Target, a VRR-NUC domain-containing protein: MTPEAKVKRKITAKLKEMGAYYFYPMTGGYGRSGVPDIIGCYKSRFFGIEVKAGKNKPTALQMKNLREIEEQGGLALVVNEDNVSHIEEFLR

Starting nanobody, numbered sequentially along the chain: QVQLVESGGGLVQAGGSLRLSCAASGRTARPRYMAWFRQAPGKEREFVAAVYLSGITFYADSVKGRFTISRDNAKNTVFLQMNSLKPEDTAVYYCAAVNVVGVYSLENYYDYWGQGTQVTVSS

The predicted pose of the binder on its target:
Amino acid sequence: MTPEAKVKRKITAKLKEMGAYYFYPMTGGYGRSGVPDIIGCYKSRFFGIEVKAGKNKPTALQMKNLREIEEQGGLALVVNEDNVSHIEEFLR
Amino acid sequence: QVQLVESGGGLVQAGGSLRLSCAASGRTARPRYMAWFRQAPGKEREFVAAVYLSGITFYADSVKGRFTISRDNAKNTVFLQMNSLKPEDTAVYYCAAVNVVGVYSLENYYDYWGQGTQVTVSS
């Protein structure tokens, strides 16, 4: 299991525990490029989570998508090992 | 847009204390993270401390136990209380802020930056 997959597993375990609605976007070639790895809704807030391991950072396109979510009042997160324990606080 | 203005830097003897302040202004909502980074001569800028909107804090290992970050959300101001200062703490200290919740220790996730304030610790 890759380091990013381990982080993603921790994220989804927490989201399930919280009762958040979430899914993994799949576009079939017709959707937007660089969308977050996890999209969902928690207590009336749309969220997008980009999953990273260590010091890896989102691509420019991934960051553009995250900023667009934030600009529309959604919750945009980049999550790795260092901040995964705070997800509920970030989504509240 | 957010503008950040630092204050409180200066010259201090080793073992002394300083308190830095950084006020955020502008028409955007309260920044999700506010943080301090520092850059010593000839070195890369490094993370010092960050505070999330809720009050949760994060520190670099080199400053844990000596520095305390806090924020006043009503005034959009972040503070860095620096105790037990060492010559190695000499640097320009930068205030930073961001609304997309990123990896708090990586400078590339911060969108807004102050001009910096010099802290000099003499032995």

All structures and binding effects described here were predicted by computation, and none was measured.

## Variant 1

P31I+Y52H+N108E was predicted to strengthen binding over the starting design and became the running best. In CDR3, N108 had rested against target K57, and E108 kept that contact while adding a salt bridge. H52 in CDR2 lay against target F90 as the tyrosine had, and position 31 in CDR1 made no steady contact with either side chain.

Elsewhere, binder R30 gained packing and a salt bridge with target E70. Binder S54 lost its hydrogen bond to target E89, and L106 and Y109 came away from target K55 and K57, respectively. The new charge pairs plausibly helped, though no replacement could be credited alone.

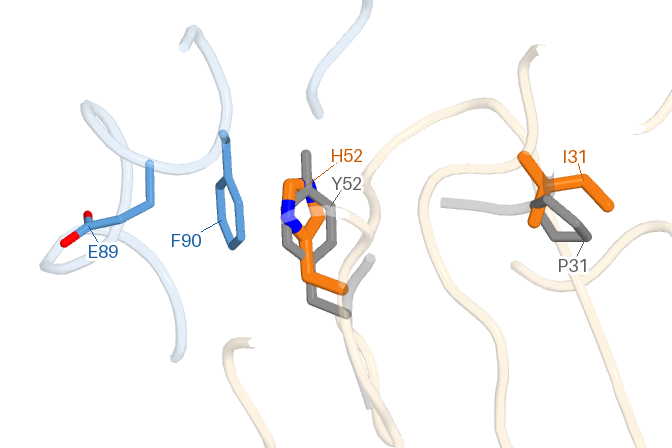
Y52H and P31I with target E89 and F90, showing old side chains in gray, new ones in orange and target residues in blue. These views use one predicted model apiece and draw its polar contacts as dashes; the discussion ignores those that don't recur across predictions.

## Variant 2

Adding R32Q+L106D strengthened predicted binding again, and both replacements were carried forward. L106 in CDR3 had no steady partner, whereas D106 formed a salt bridge with target K57. In CDR1, R32 had grazed target L75, and Q32 grazed both L75 and F90. Binder V100 lost its packing against target L66, and E108 its packing against target K57. A second carboxylate beside that lysine was a likely benefit, but its effect was not separated from that of removing the arginine.

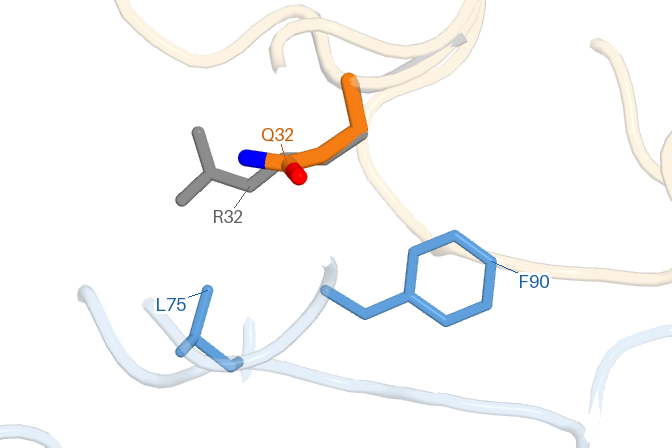
R32Q with target L75 and F90.

## Variant 3

F58N alone was predicted to strengthen binding and joined the running best. The CDR2 phenylalanine had lain against target H86, while the smaller, polar asparagine made no steady contact. Binder V100 regained its packing against target L66. Removing the ring may have let the binder settle better, although the local contacts did not explain the gain.

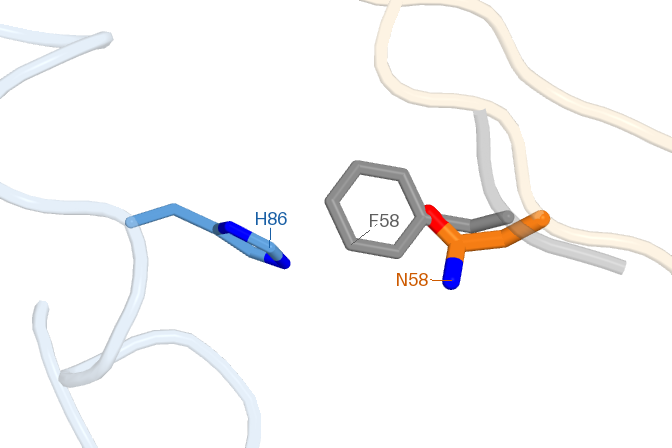
F58N with target H86.

## Variant 4

R30S+L53R+N99V was predicted to weaken binding and was not kept. Binder R30 had formed salt bridges with target E70 and E71, also packing against E70 and hydrogen bonding to its backbone. S30 only brushed E70. In CDR3, V99 kept the packing of N99 against E70 but could not make its hydrogen bond.

In CDR2, where L53 had no steady contact, R53 hydrogen bonded to the backbone of target F90 and R92 but brought its positive charge near target R45. Binder V100 gained contact with target M63. The polar losses at the glutamates, perhaps with some repulsion, seemed to outweigh the additions.

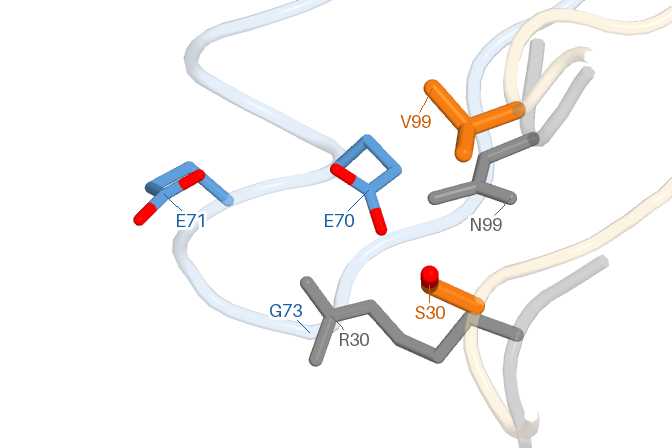
R30S and N99V with target E70, E71 and G73.

## Variant 5

With L53 left in place, R30S+N99V also weakened predicted binding. S30 now packed against target E70 and hydrogen bonded to it, but the arginine's salt bridges were gone, as was the hydrogen bond from N99. Binder V100 traded target R67 for M63. The setback therefore did not require R53, which pointed to the changes around E70.

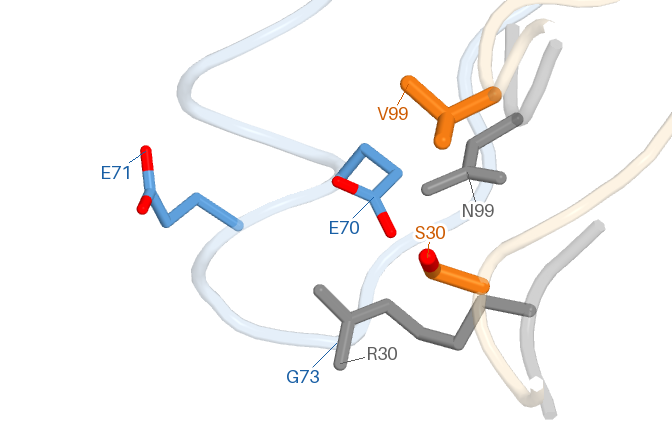
R30S and N99V with target E70, E71 and G73.

## Variant 6

L53R+N99V was likewise predicted to weaken binding. R53 reached the backbone of target R92 with a hydrogen bond, V99 again offered target E70 only packing, and binder V100 lost contact with target R67. As the replacement common to variants 4 through 6, N99V was a suspect, though these combinations did not isolate it.

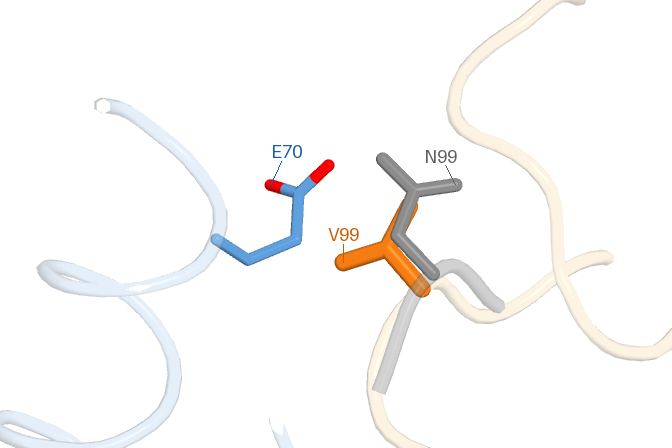
N99V with target E70.

## Variant 7

Predicted binding weakened greatly with Y33F+S54H+V101F. In CDR3, V101 had paired its backbone with target strand residues A76 and V78, its side chain lying against target L77 and F90. F101 kept all of this and also touched target N83. F33 in CDR1 grazed F90 as Y33 had, H54 turned a light contact with target E89 into a hydrogen bond to its backbone, and binder I56 gained packing against F90. The contacts did not explain the loss. Strain from fitting a large ring into the valine's space was one possibility.

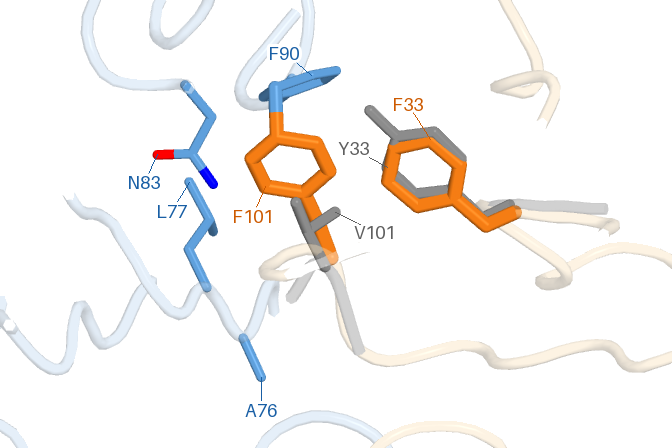
V101F and Y33F with target A76, L77, N83 and F90.

## Variant 8

S54L+V100D was predicted to weaken binding sharply, and the binder could not be placed reliably on the target. In the running best, S54 only skimmed target E89, but V100 in CDR3 nestled among target L66, R67, E70 and A76. Burying a carboxylate in that partly nonpolar site, next to E70, would probably be costly, although S54L may have contributed.

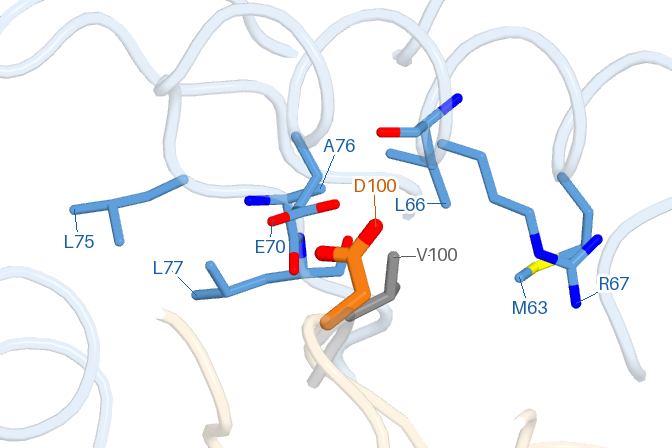
V100D laid onto the earlier design's pose, with target M63, L66, R67, E70 and A76.

## Variant 9

Q32N+V100G also weakened predicted binding by a wide margin and left the binding arrangement uncertain. Q32 had made only glancing contact with target L75 and F90. Glycine at 100 removed the side chain that had fitted between the target's helix and strand, and made the loop more flexible. That seemed the likelier cause.

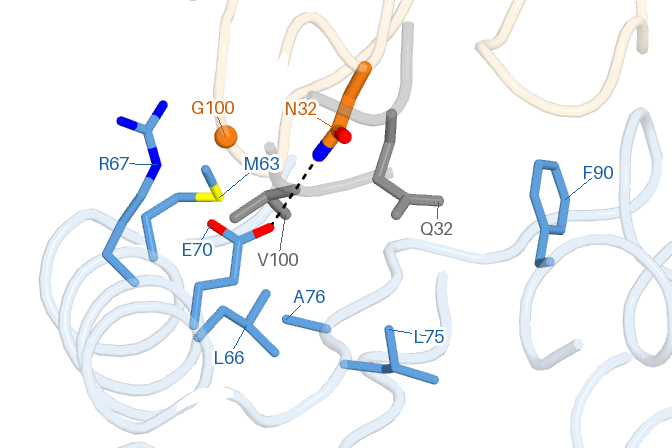
V100G and Q32N with target L66, R67, E70, L75, A76 and F90.

## Variant 10

For S54N+G102K, the prediction was much weaker binding, with no dependable model of the complex. S54 had lightly touched target E89, and G102 in CDR3 had lightly touched target V78 and N83. Because the glycine directly followed the strand-pairing V101, its small size or backbone freedom may have mattered more than its contacts. Lysine would offer neither.

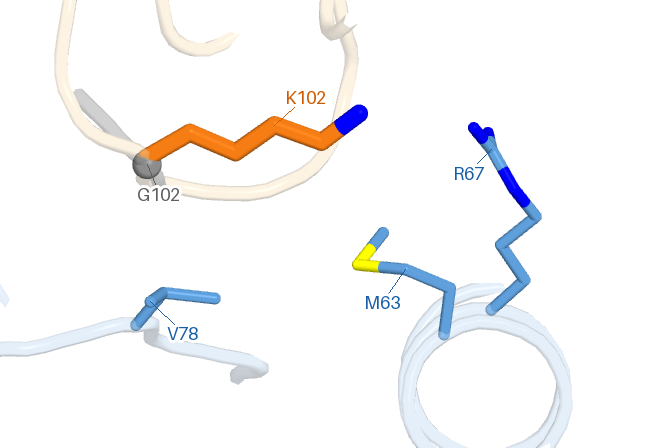
G102K with target M63, R67 and V78.

## Variant 11

N99V by itself was predicted to weaken binding. Valine still lay against target E70, but the asparagine's hydrogen bond was lost, and no other contact changed. This suggested that a hydrogen bond donor suited the glutamate better than a nonpolar group of similar size, in agreement with variants 4 through 6.

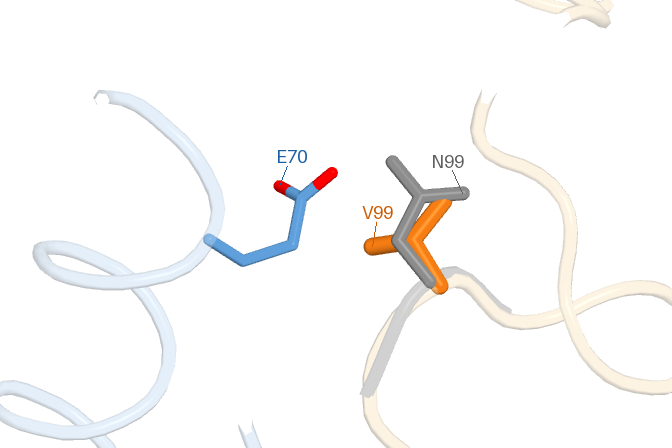
N99V with target E70.

## Variant 12

I56N+D111E weakened binding in the prediction. I56 in CDR2 had packed against target H86 and E89, which N56 hardly reached. D111 in CDR3 had formed a salt bridge with target R67, while E111 had no steady contact despite carrying the same charge. Its extra methylene may have misplaced the carboxylate. Either loss could have accounted for the result.

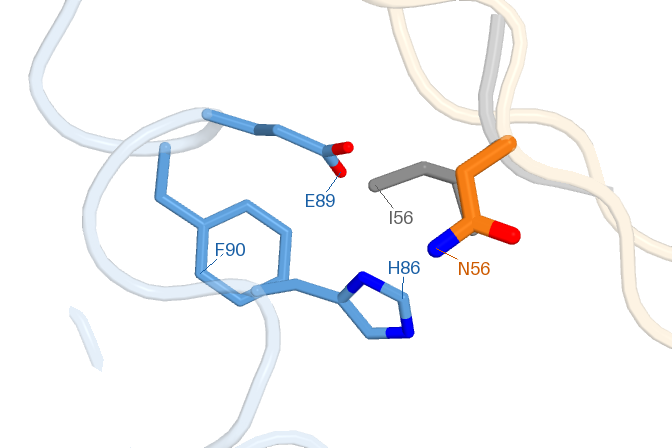
I56N with target H86, E89 and F90.

## Variant 13

S54A+Y109W left predicted binding about the same and was not carried forward. A54 packed against target E89 more closely than serine had. In CDR3, W109 kept the tyrosine's contacts with target P58 and V78 and added M63. Binder I56 gained target F90, but V100 came away from target L66 and R67, so gains and losses may have cancelled.

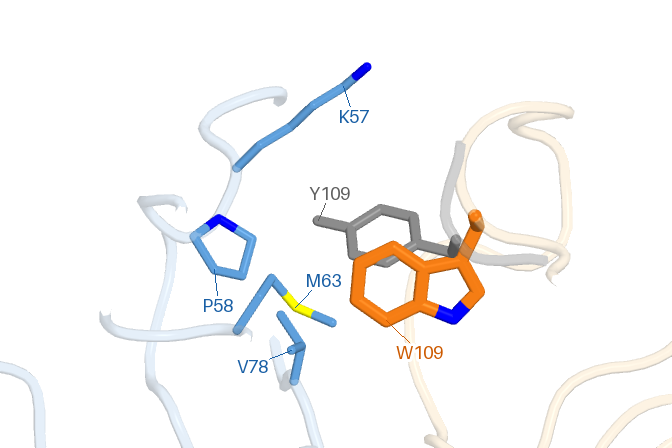
Y109W with target K57, P58, M63 and V78.

## Variant 14

V101Q+V103Q, both in CDR3, was predicted to weaken binding severely. Q101 preserved the backbone pairing and the packing against target L77 and F90, and added a hydrogen bond to the F90 backbone. V103 had grazed target N80, whereas Q103 hydrogen bonded to the backbone of target N56. These contacts gave no clear reason for the drop. One inference was that taking a polar amide out of water and placing it against L77 and F90 cost more than the new bonds returned.

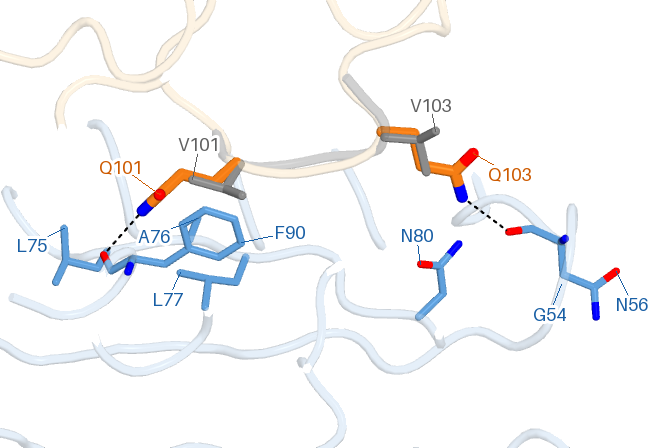
V101Q and V103Q with target N56, A76, L77, N80 and F90.

## Variant 15

Weaker binding was predicted for S54N+I56H+V101I. I101 reproduced the valine's contacts, and N54 only brushed target E89 and F90. H56 kept the packing against E89 and hydrogen bonded to it, but lost target H86. Farther away, binder R30 lost its hydrogen bond to the backbone of target E70, and V100 left target L66. Either the more polar residue at 56 or the extra bulk at 101 could have disturbed the fit.

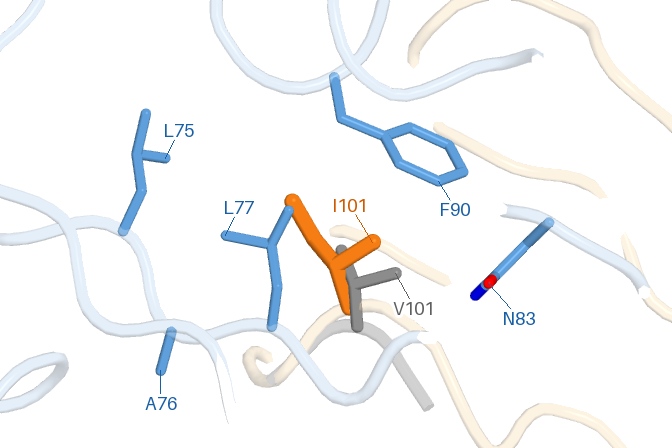
V101I with target L75, A76, L77, N83 and F90.

## Variant 16

V98M+Y104P was predicted to strengthen binding and became the running best. Neither CDR3 position made steady contact with the target before or after, though binder V100 gained packing against target M63. Proline restricts the backbone, so the pair may have helped hold the loop in its bound shape. The contacts alone did not settle this, since V100 had also reached M63 in variants 4 and 5.

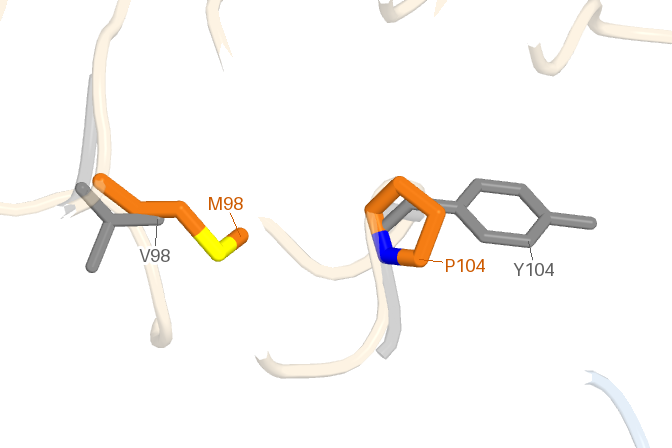
V98M and Y104P, with no target residue close enough to be drawn.

## Variant 17

Against the new running best, S54N+E108Y+Y109W greatly weakened predicted binding. Y108 lay against target K57 but could not replace the glutamate's salt bridge. N54 kept the packing against target E89 and added a hydrogen bond to its backbone, while W109 added target V78 to P58 and M63. Since Y109W had been tolerated in variant 13, the lost charge pair was the most plausible cause, although it was not tested alone.

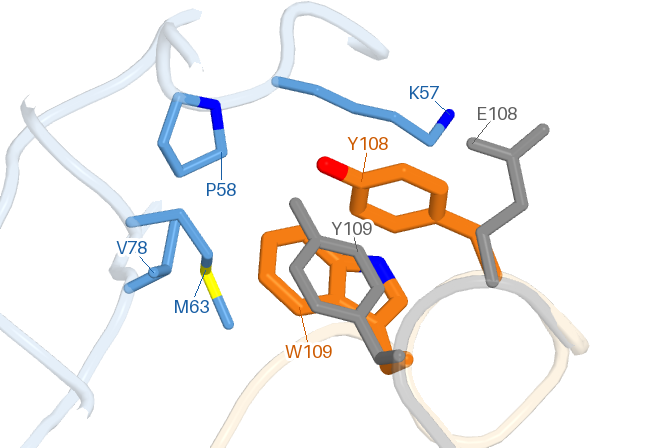
Y109W and E108Y with target K57, P58, M63 and V78.

## Variant 18

The single replacement I56K was predicted to weaken binding. I56 had packed against target H86, E89 and F90. Lysine retained only H86 and formed no salt bridge with E89. A branched hydrophobic side chain appeared to suit this patch, consistent with the variants carrying asparagine or histidine here.

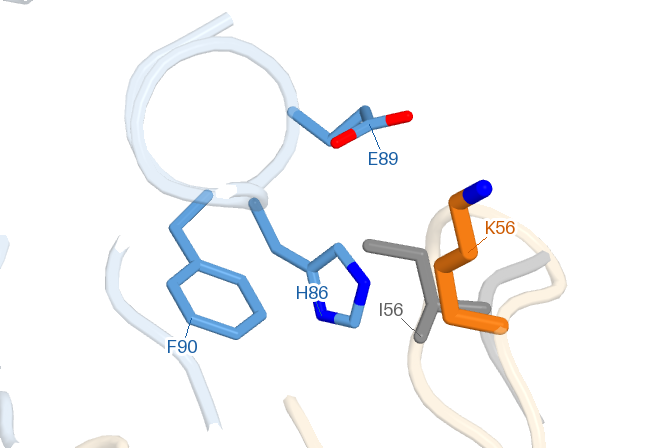
I56K with target H86, E89 and F90.

## Variant 19

S54I+V100A weakened predicted binding drastically, and the binder shifted on the target. V100 had been surrounded by target M63, L66, R67, E70 and A76, whereas A100 merely grazed M63 and R67. Position 54 moved from target E89 to F90. Binder R30 switched its salt bridge from target E70 to E71, and N99 lost E70 entirely. New hydrogen bonds, from binder Q32 to E70 and from the binder's T57 backbone to target H86, did not compensate. Alanine was probably too small to anchor the loop, although S54I could also have moved the binder.

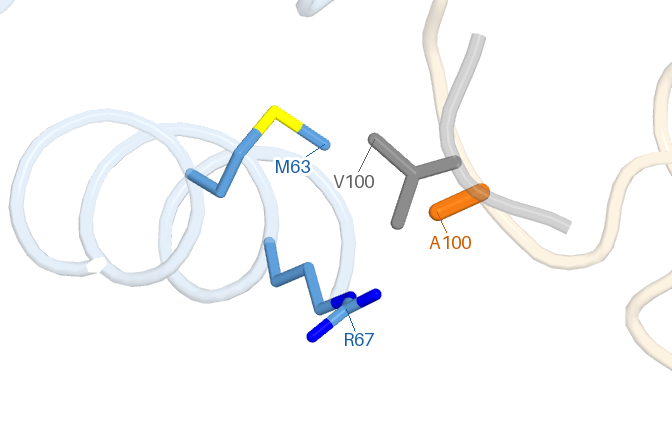
V100A with target M63 and R67, the old binder laid onto the new pose.

## The overall best

Variant 16 was the best design, with far stronger predicted binding than the start and a confidently modelled interface. It carried P31I+R32Q+Y52H+F58N+V98M+Y104P+L106D+N108E.

Final sequence: QVQLVESGGGLVQAGGSLRLSCAASGRTARIQYMAWFRQAPGKEREFVAAVHLSGITNYADSVKGRFTISRDNAKNTVFLQMNSLKPEDTAVYYCAAMNVVGVPSDEEYYDYWGQGTQVTVSS

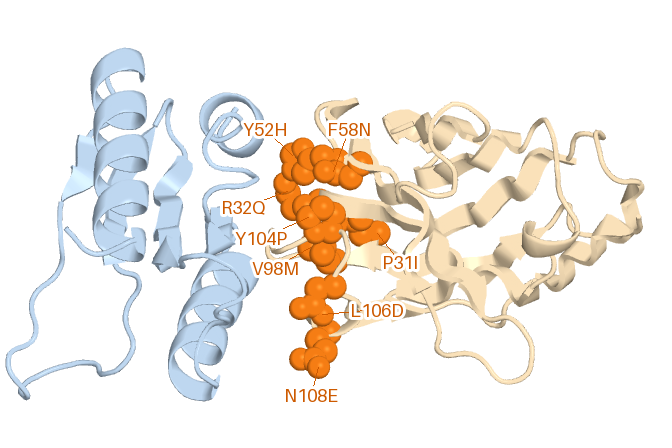
The whole final complex, with the target in pale blue, the binder in pale orange and side chains that differ from the start as orange spheres.

## What the target wants from a binder

The predictions favored a compact hydrophobic center in CDR3. Binder V100 filled the site formed by target M63, L66, R67, E70 and A76, while V101 paired its backbone with target A76 and V78 and packed against L77 and F90. Variants with aspartate, glycine or alanine at 100, phenylalanine or glutamine at 101, or lysine in place of G102 all fared far worse, though each carried other replacements too.

Around that center, the predictions favored complementary polar groups: acidic D106 and E108 for target K57, D111 for target R67, and basic R30 with the hydrogen bond donor N99 for target E70. Hydrophobic I56 covered target H86, E89 and F90, with small S54 beside E89 and the rings of Y33 and H52 against F90. An aromatic residue at 109 covered target P58 and M63.

Single replacements supported asparagine over phenylalanine at binder position 58, and argued against valine at 99 and lysine at 56. Added contacts often accompanied weaker predicted binding, so the predictions favored preserving the two central valines, the neighboring glycine and the charge pairs over trading any of them for extra bulk or hydrogen bonds.